Target: RHS repeat domain-containing protein, from Escherichia coli.

Target sequence: DPLQQNTRYQYDRHGQVVQITDARGGNKYLQWNEDGQLTRHTDCSGSQTTWFYDERTRLIRMTDAQSHSTRYGYDDNGHLVEVILADGRTAHYQPDAAG

Starting antibody Fv, heavy and light chains: VH: EVQLLESGGGLEQPGGSLRLSCVVSGFTFSESVMNWVRQAPGKGLEWVAIIRDGTGRKYHADSVKGRFTISRDDSKNTLFLQMNNLRAEDTAVYYCTTKLVSESGTLEYFWGQGTLVTVSS VL: DIVMTQSPLSLPVSPGEPASISCRSTQSPELQILQLPDWYLQKPGQSPQLLIYLVSNRASGVPDRFSGSGSGTYFTLKISRVEAEDFGVYYCVQSLQTPITFGQGTKLEIK

Computed backbone of the complex, before any changes:
Amino acid sequence: DPLQQNTRYQYDRHGQVVQITDARGGNKYLQWNEDGQLTRHTDCSGSQTTWFYDERTRLIRMTDAQSHSTRYGYDDNGHLVEVILADGRTAHYQPDAAG
Amino acid sequence: EVQLLESGGGLEQPGGSLRLSCVVSGFTFSESVMNWVRQAPGKGLEWVAIIRDGTGRKYHADSVKGRFTISRDDSKNTLFLQMNNLRAEDTAVYYCTTKLVSESGTLEYFWGQGTLVTVSS
Amino acid sequence: DIVMTQSPLSLPVSPGEPASISCRSTQSPELQILQLPDWYLQKPGQSPQLLIYLVSNRASGVPDRFSGSGSGTYFTLKISRVEAEDFGVYYCVQSLQTPITFGQGTKLEIK
Repeated sequence: DPLQQNTRYQYDRHGQVVQITDARGGNKYLQWNEDGQLTRHTDCSGSQTTWFYDERTRLIRMTDAQSHSTRYGYDDNGHLVEVILADGRTAHYQPDAAG
Repeated sequence: EVQLLESGGGLEQPGGSLRLSCVVSGFTFSESVMNWVRQAPGKGLEWVAIIRDGTGRKYHADSVKGRFTISRDDSKNTLFLQMNNLRAEDTAVYYCTTKLVSESGTLEYFWGQGTLVTVSS
Repeated sequence: DIVMTQSPLSLPVSPGEPASISCRSTQSPELQILQLPDWYLQKPGQSPQLLIYLVSNRASGVPDRFSGSGSGTYFTLKISRVEAEDFGVYYCVQSLQTPITFGQGTKLEIK
């Protein structure tokens, strides 16, 4: 009965998930960098999203399945202050004490 | 049986130092990824630092960067946290934690019992 | 940093009633990092214990009255019938991106 359709997982040697197989047999794949951060997700259709990080382990770029890249900028305190979309539109953020 | 045992906590003054230890057993420590997580009295959980196997790559939360250093001695199955320039906000129970893949392929998370660090004048 | 925000922060419930706790990943609208959070229960005087990993998977020994669901930036832990051993503080956590970040905690307490 339903237990035959359970979601299955595969892990790397660090216990991070690298494959998810849903009850219908669809596979999703995950890749990780040396710092333990997610760098790529591949959905059941093969569409990929990729994340890139700087030496301080902060997200600096995301590339979606359509190869459109979003870039992220930070201030000296590590607060996100800038997002640049693939079409060049740019959002700026002011760091504050509020959450 | 997997066991994680923290020690080295105690009372210290601001600006002082402490070194925490976490002795482990029941798994291959040299291949593991280890974390320190802390919990201030009456507050939530806060990640402090991680050290990975192999290269010994280590990362620290911004709140402790430059003051705390995570390290490991694989020959003694021991994880360490060197805490320098302590502040009142470092007061917390400190846990060592890890996640492991069981022989059945399931993900299992392990936490020690914690060691209390108190920083006050 | 990815902020995990839980709601409610306090949830009084009588034994036998259902309970639902939410967890939202808050980041800029353009920052779409995949989230597969875990859920922990911390009973008084104890270390946290894993309930649910990767959104919806019950950890070993966790009763089926616990379930997790969600996608994107919004995730829910449900307890179909609260039992006496379920009271304590529940945390969601994301660990796919460093720094690892926990929700503030939801105290499930007897009404």

Every structure and outcome here is computed, not measured, so experiments could tell a different story.

## Trial 1: heavy-chain Val33 and light-chain Asn57

The first parent sequence is the starting design. This trial makes two swaps: isoleucine in place of heavy-chain Val33, in CDR-H1, and leucine in place of light-chain Asn57, in CDR-L2. The parent sequence has no reliable predicted placement on the target, so the old contacts of both residues are unknown.

The pair is predicted to stabilize the complex, a plain gain, and both swaps carry forward. In the new model, heavy-chain Ile33 sits against target His14 and light-chain Leu57 against target Tyr9. Leucine is nonpolar where asparagine is polar, which probably suits the face of a tyrosine ring, but the trial cannot divide the credit between the two swaps.

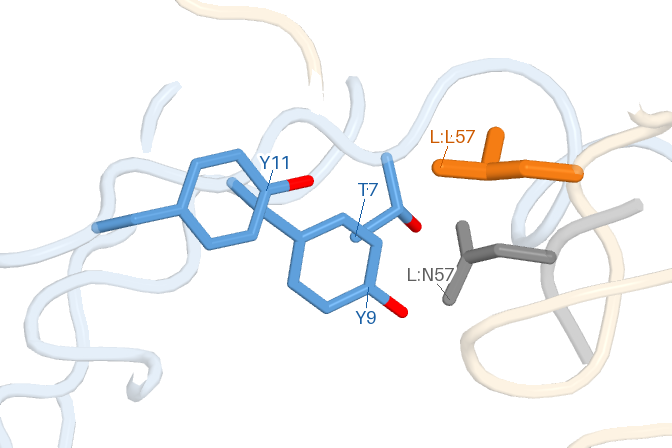
Light-chain leucine in place of Asn57, near target Thr7, Tyr9 and Tyr11, with the old side chain in gray, the new one in orange and the target's residues in blue. Dashes in these pictures mark polar contacts in a single prediction; only those that persist from model to model count as bonds in the text.

## Trial 2: light-chain Leu34

A single swap puts phenylalanine in place of light-chain Leu34, in CDR-L1. The leucine rests on target Leu30, a strand residue.

Predicted affinity rises by a large margin, and Phe34 joins the parent sequence. The new ring reaches target Ile20, Lys28 and His41. Elsewhere, the backbone of light-chain Pro29 gains a hydrogen bond to target Tyr72, light-chain Glu30 settles on target Leu59, and heavy-chain Tyr59 now bonds to the backbone of target Asp35 instead of its side chain, while leaving Thr57. Because this swap stands alone, the gain belongs to it; the likely reason is that a larger, aromatic side chain covers more of this strand surface.

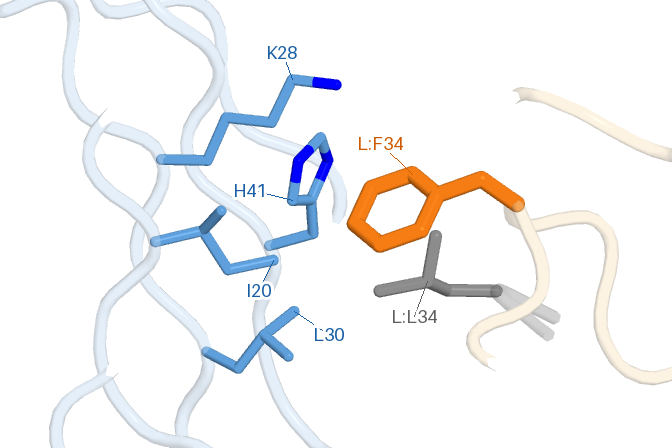
Light-chain phenylalanine in place of Leu34, near target Ile20, Lys28, Leu30 and His41.

## Trial 3: heavy-chain Arg52 and light-chain Arg58

The swaps are threonine in place of heavy-chain Arg52, in CDR-H2, and lysine in place of light-chain Arg58, in CDR-L2. Heavy-chain Arg52 hydrogen-bonds to target His14 and to the backbone of target Glu34, and lies along target Asp35. Light-chain Arg58 only grazes target Gln5.

Together they are predicted to destabilize the complex severely, so the parent sequence stands. The model no longer finds a dependable placement, and no new contacts can be read. Threonine is short and uncharged, so it probably cannot replace what the arginine does beside acidic Asp35. The light-chain swap may contribute too.

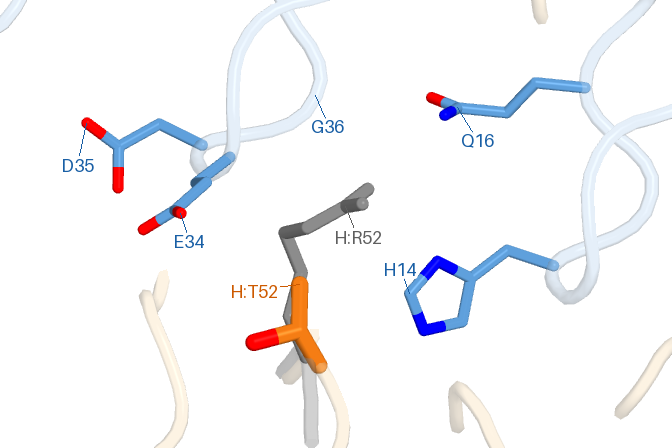
Heavy-chain threonine in place of Arg52, laid onto the earlier design's pose near target His14, Gln16, Glu34, Asp35 and Gly36.

## Trial 4: light-chain Phe34 and Val55

Here leucine goes in place of light-chain Phe34, undoing the swap from trial 2, and alanine in place of light-chain Val55, in CDR-L2. Phe34 covers target Ile20, Lys28 and His41; Val55 has only a glancing contact with target Gln4.

The double swap is predicted to bind far more weakly than the parent sequence, which is kept. The predicted placement is lost. Going back to a smaller, non-aromatic side chain at position 34 fits the result of trial 2, although the loss of bulk at Val55 is mixed in.

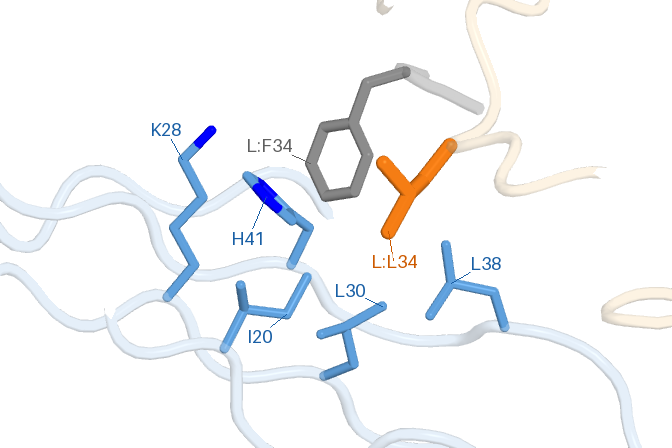
Light-chain leucine in place of Phe34, near target Ile20, Lys28, Leu30, Leu38 and His41.

## Trial 5: heavy-chain Arg52 and Arg57

Two CDR-H2 residues change: lysine in place of heavy-chain Arg52 and leucine in place of heavy-chain Arg57. Arg52 has the bonds to target His14 and the Glu34 backbone described in trial 3. Arg57 packs against target Asp35 and forms a salt bridge with it.

Predicted affinity falls steeply, and neither swap is kept. Again no trustworthy placement emerges. Lysine keeps the positive charge at position 52, so lost charge there cannot be the explanation; leucine at position 57, however, cannot form a salt bridge with Asp35. How much each swap costs remains open.

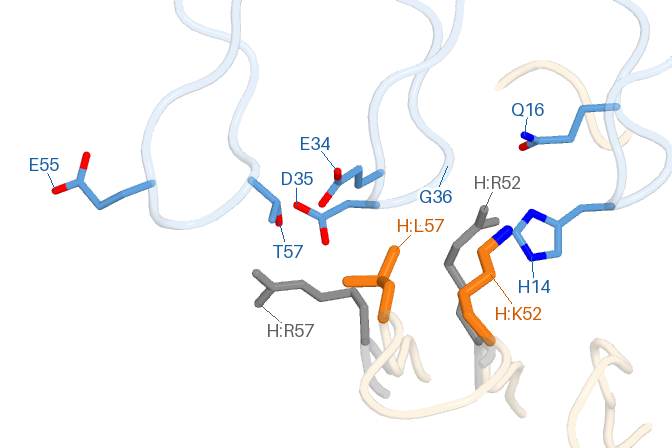
Heavy-chain lysine in place of Arg52 and leucine in place of Arg57, laid onto the earlier design's pose near target His14, Gln16, Glu34, Asp35, Gly36, Glu55 and Thr57.

## Trial 6: light-chain Ser95

Arginine goes in place of light-chain Ser95, in CDR-L3. The serine has no lasting contact with the target.

This one swap is predicted to destabilize the complex badly, and the parent sequence remains in use. The model loses its confident placement, so the contacts do not show why. One possibility is that a large, charged side chain does not fit where a small one sat.

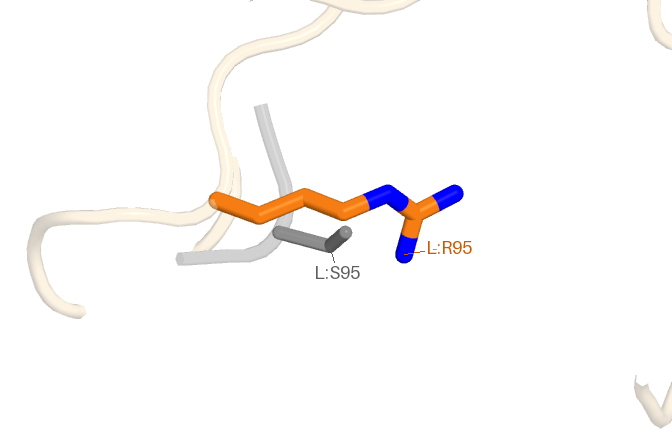
Light-chain arginine in place of Ser95, laid onto the earlier design's pose, with no target residue close enough to be drawn.

## Trial 7: light-chain Val55 and Leu57

Both swaps fall in CDR-L2: alanine in place of light-chain Val55, and asparagine in place of light-chain Leu57, which restores the starting residue. Val55 just brushes target Gln4, while Leu57 packs on target Tyr9.

The complex is predicted to bind much more weakly, and the parent sequence is unchanged. Ala55 holds no lasting contact, yet Asn57 still lies on Tyr9. Farther off, light-chain Phe34 trades target Lys28 for Leu30, and the Pro29 backbone bond to target Tyr72 disappears. Less nonpolar surface in this loop is a plausible cause, but the two swaps cannot be separated.

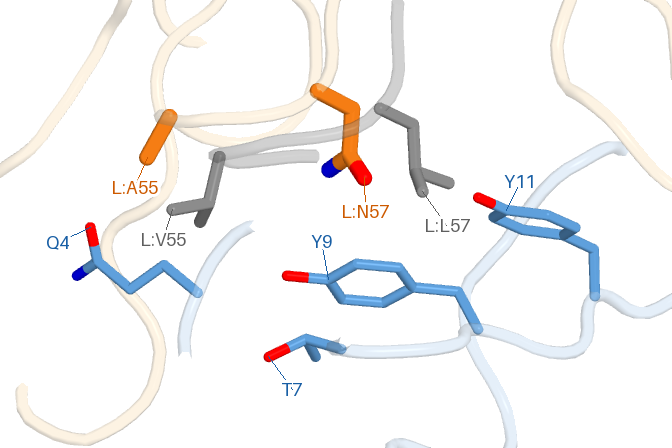
Light-chain asparagine in place of Leu57 and alanine in place of Val55, near target Gln4, Thr7, Tyr9 and Tyr11.

## Trial 8: heavy-chain Lys99 and Val101

In CDR-H3, arginine goes in place of heavy-chain Lys99 and leucine in place of heavy-chain Val101. Lys99 packs on target Gly15. Val101 touches the target loop from Asp12 to Gly15 only lightly.

The pair is predicted to bind more tightly, a plain improvement, and both swaps enter the parent sequence. Arg99 now hydrogen-bonds to the backbone of Gly15, and Leu101 packs on target Tyr11. Leucine's extra size probably helps it cover the tyrosine, though the gain is shared between two swaps.

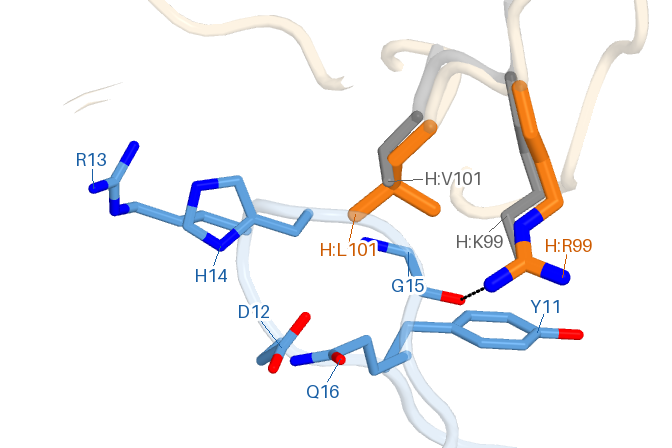
Heavy-chain leucine in place of Val101 and arginine in place of Lys99, near target Tyr11, Asp12, Arg13, His14, Gly15 and Gln16.

## Trial 9: heavy-chain Leu100 and light-chain Thr98

The swaps are isoleucine in place of heavy-chain Leu100, in CDR-H3, and leucine in place of light-chain Thr98, in CDR-L3. Neither old residue keeps a steady hold on the target.

Predicted affinity is lower, a plain loss, and the parent sequence carries on. The new residues make no steady contact either. Some changes appear in CDR-H2, where Arg52 leaves target Gly36 and Arg57 leaves target Thr57, but these do not clearly explain the result.

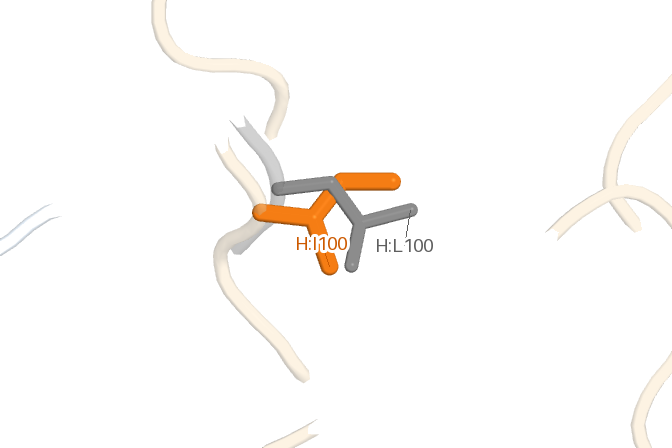
Heavy-chain isoleucine in place of Leu100, with no target residue close enough to be drawn.

## Trial 10: heavy-chain Arg52 and light-chain Leu36

Tyrosine goes in place of heavy-chain Arg52, and methionine in place of light-chain Leu36, in CDR-L1. In the current parent sequence, Arg52 packs on target Asp35 and Gly36, and Leu36 on target Tyr9 and Ile20.

The double swap is predicted to destabilize the complex by a wide margin and is dropped. No reliable placement is left to inspect. Tyrosine is bulky but uncharged, so size alone is probably not enough beside Asp35; the methionine's share is unknown.

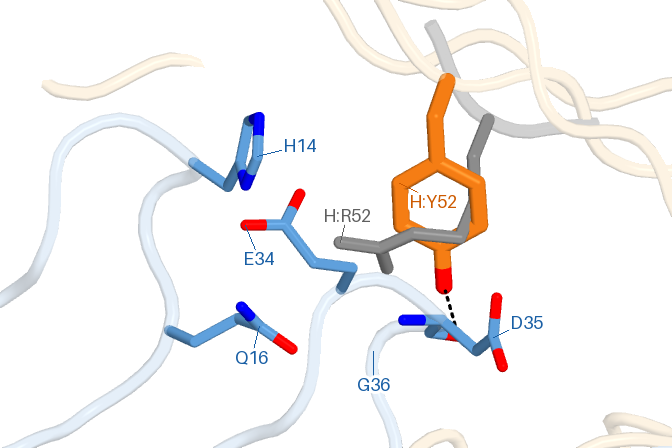
Heavy-chain tyrosine in place of Arg52, near target His14, Gln16, Glu34, Asp35 and Gly36.

## Trial 11: heavy-chain Gly105 and light-chain Ile33

Valine goes in at two sites: in place of heavy-chain Gly105, in CDR-H3, and in place of light-chain Ile33, in CDR-L1. Gly105 makes slight contact with target Tyr11; Ile33 packs on target Leu38 and His41.

Predicted affinity drops sharply, so the parent sequence holds. Val105 does pack on Tyr11, but light-chain Val33 has only a faint touch on target Trp51. The smaller valine probably covers less nonpolar surface than isoleucine. Heavy-chain Tyr59 also loses its bond to the Asp35 backbone, and the two swaps remain entangled.

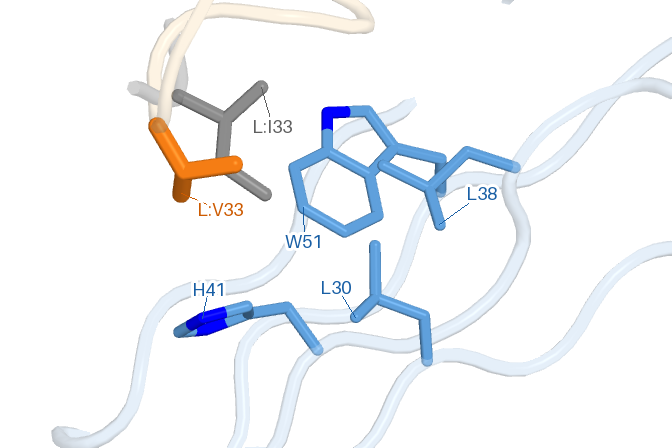
Light-chain valine in place of Ile33, near target Leu30, Leu38, His41 and Trp51.

## Trial 12: light-chain Ser95

Arginine in place of light-chain Ser95 is tested again, now in the parent sequence that carries Arg99 and Leu101. The serine still has no steady target contact.

As before, the swap is predicted to bind far more weakly, and Ser95 stays. This time the model does place the complex, but Arg95 finds no steady partner on the target. The small shifts in CDR-H2 hardly account for so large a loss; the arginine's size or charge may disturb the antibody itself.

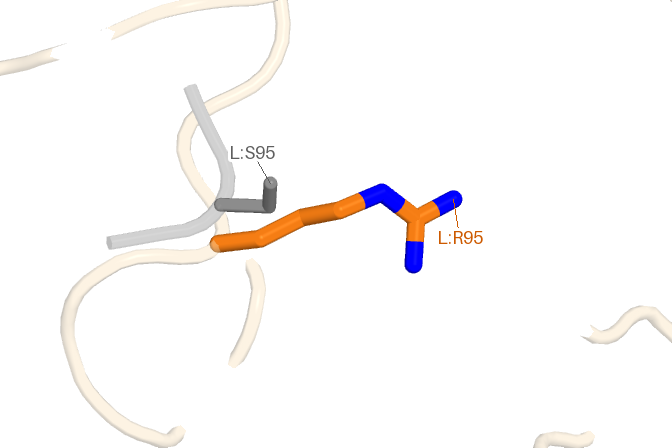
Light-chain arginine in place of Ser95, with no target residue close enough to be drawn.

## Trial 13: heavy-chain Asp53 and light-chain Leu31

Histidine goes in place of heavy-chain Asp53, in CDR-H2, and isoleucine in place of light-chain Leu31, in CDR-L1. Asp53 forms a salt bridge with target Arg13 and both bonds to and packs on target His14. Leu31 packs on target Leu38 and Trp51.

Together the swaps are predicted to destabilize the complex strongly, and the parent sequence is retained. His53 keeps its contacts with His14 but loses the salt bridge, as expected without aspartate's negative charge. Heavy-chain Glu31 picks up a salt bridge to Arg13, apparently without making up the loss. Ile31 moves to target Tyr72, so the light chain may share the blame.

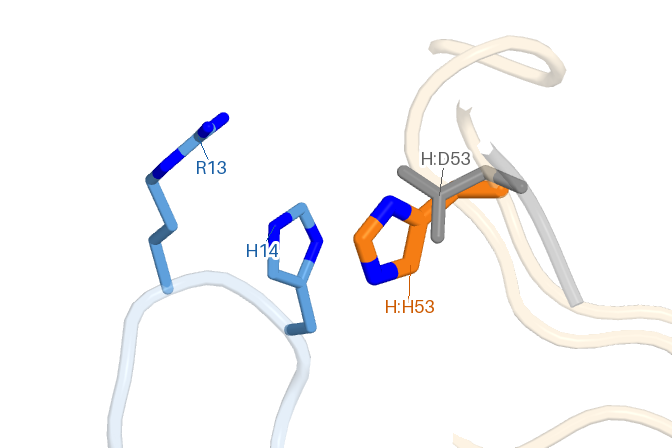
Heavy-chain histidine in place of Asp53, near target Arg13 and His14.

## Trial 14: heavy-chain Arg52 and Leu107

Lysine goes in place of heavy-chain Arg52, and alanine in place of heavy-chain Leu107, in CDR-H3. Arg52 packs on target Asp35 and Gly36; Leu107 packs on target Tyr11 and Gly15.

Predicted affinity is far lower, and both swaps are left behind. The placement is no longer dependable. Alanine is much smaller than leucine and probably leaves Tyr11 less covered, while lysine again keeps the charge at position 52 without rescuing the complex.

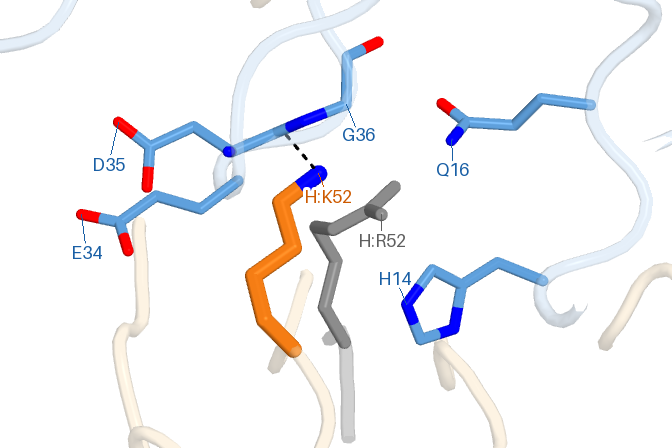
Heavy-chain lysine in place of Arg52, near target His14, Gln16, Glu34, Asp35 and Gly36.

## Trial 15: heavy-chain Arg52 and light-chain Ile33

The swaps are asparagine in place of heavy-chain Arg52 and leucine in place of light-chain Ile33. Arg52 lies against target Asp35 and Gly36, and Ile33 against target Leu38 and His41.

The complex is predicted to bind much more weakly, and the parent sequence is not replaced. Asn52 only skims target Glu34, Asp35 and Gly36, as might be expected of a shorter, uncharged side chain. Light-chain Leu33 keeps His41 but exchanges Leu38 for Trp51, and light-chain Ser56 loses its bond to the backbone of target Gln4.

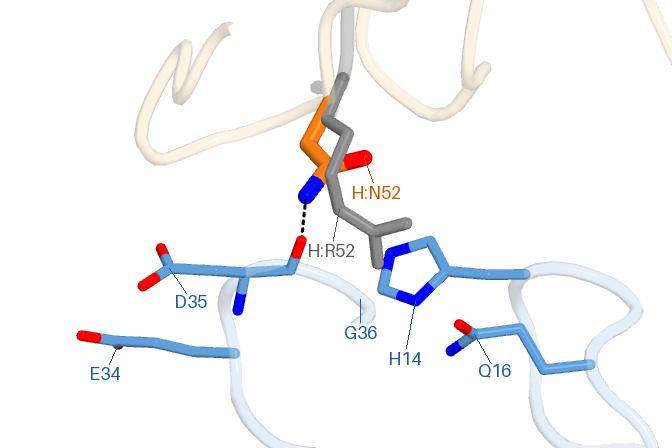
Heavy-chain asparagine in place of Arg52, near target His14, Gln16, Glu34, Asp35 and Gly36.

## The best design

The overall best is the parent sequence set in trial 8, with heavy-chain Ile33, Arg99 and Leu101 and light-chain Phe34 and Leu57. It is predicted to bind far more tightly than the starting design, and its modelled interface is moderately confident.

Best design, heavy and light chains: VH: EVQLLESGGGLEQPGGSLRLSCVVSGFTFSESIMNWVRQAPGKGLEWVAIIRDGTGRKYHADSVKGRFTISRDDSKNTLFLQMNNLRAEDTAVYYCTTRLLSESGTLEYFWGQGTLVTVSS VL: DIVMTQSPLSLPVSPGEPASISCRSTQSPELQIFQLPDWYLQKPGQSPQLLIYLVSLRASGVPDRFSGSGSGTYFTLKISRVEAEDFGVYYCVQSLQTPITFGQGTKLEIK

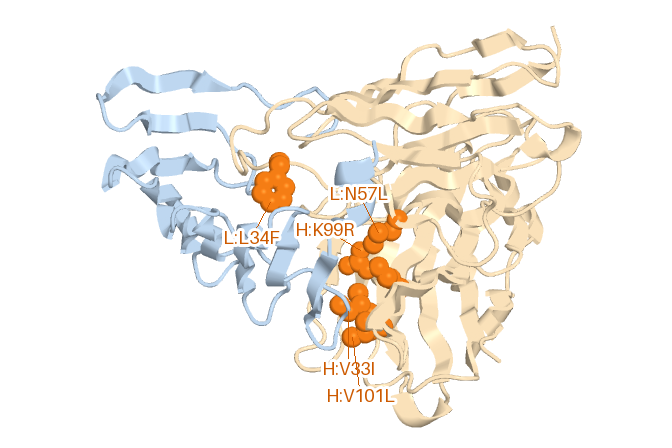
The whole final complex, with the target in pale blue, the binder in pale orange and the side chains that differ from the start as orange spheres.

## What this target wants from a binder

The predictions favor a charged heavy chain and a largely nonpolar light chain. In CDR-H2, they favor keeping Arg52 and Arg57 near target Asp35, and Asp53 near target Arg13 and His14. Threonine, lysine, tyrosine and asparagine at position 52 all come out far worse, though always alongside another swap, so the arginine looks important without being proven so. The evidence for Arg57 and Asp53 is one double swap each.

In CDR-H3, leucines at 101 and 107 suit target Tyr11, and Arg99 suits the Gly15 backbone; these also rest on paired swaps. In the light chain, the clearest lesson is an aromatic ring at position 34, over target Ile20, Lys28 and His41. Nonpolar side chains at 31, 33, 36 and 57 line the neighboring surface, and isoleucine looks best at 33, with the same doubt about paired swaps.

The clearest thing to avoid is arginine at light-chain position 95, which fails alone in two parent sequences. A site without target contact is not automatically free to change.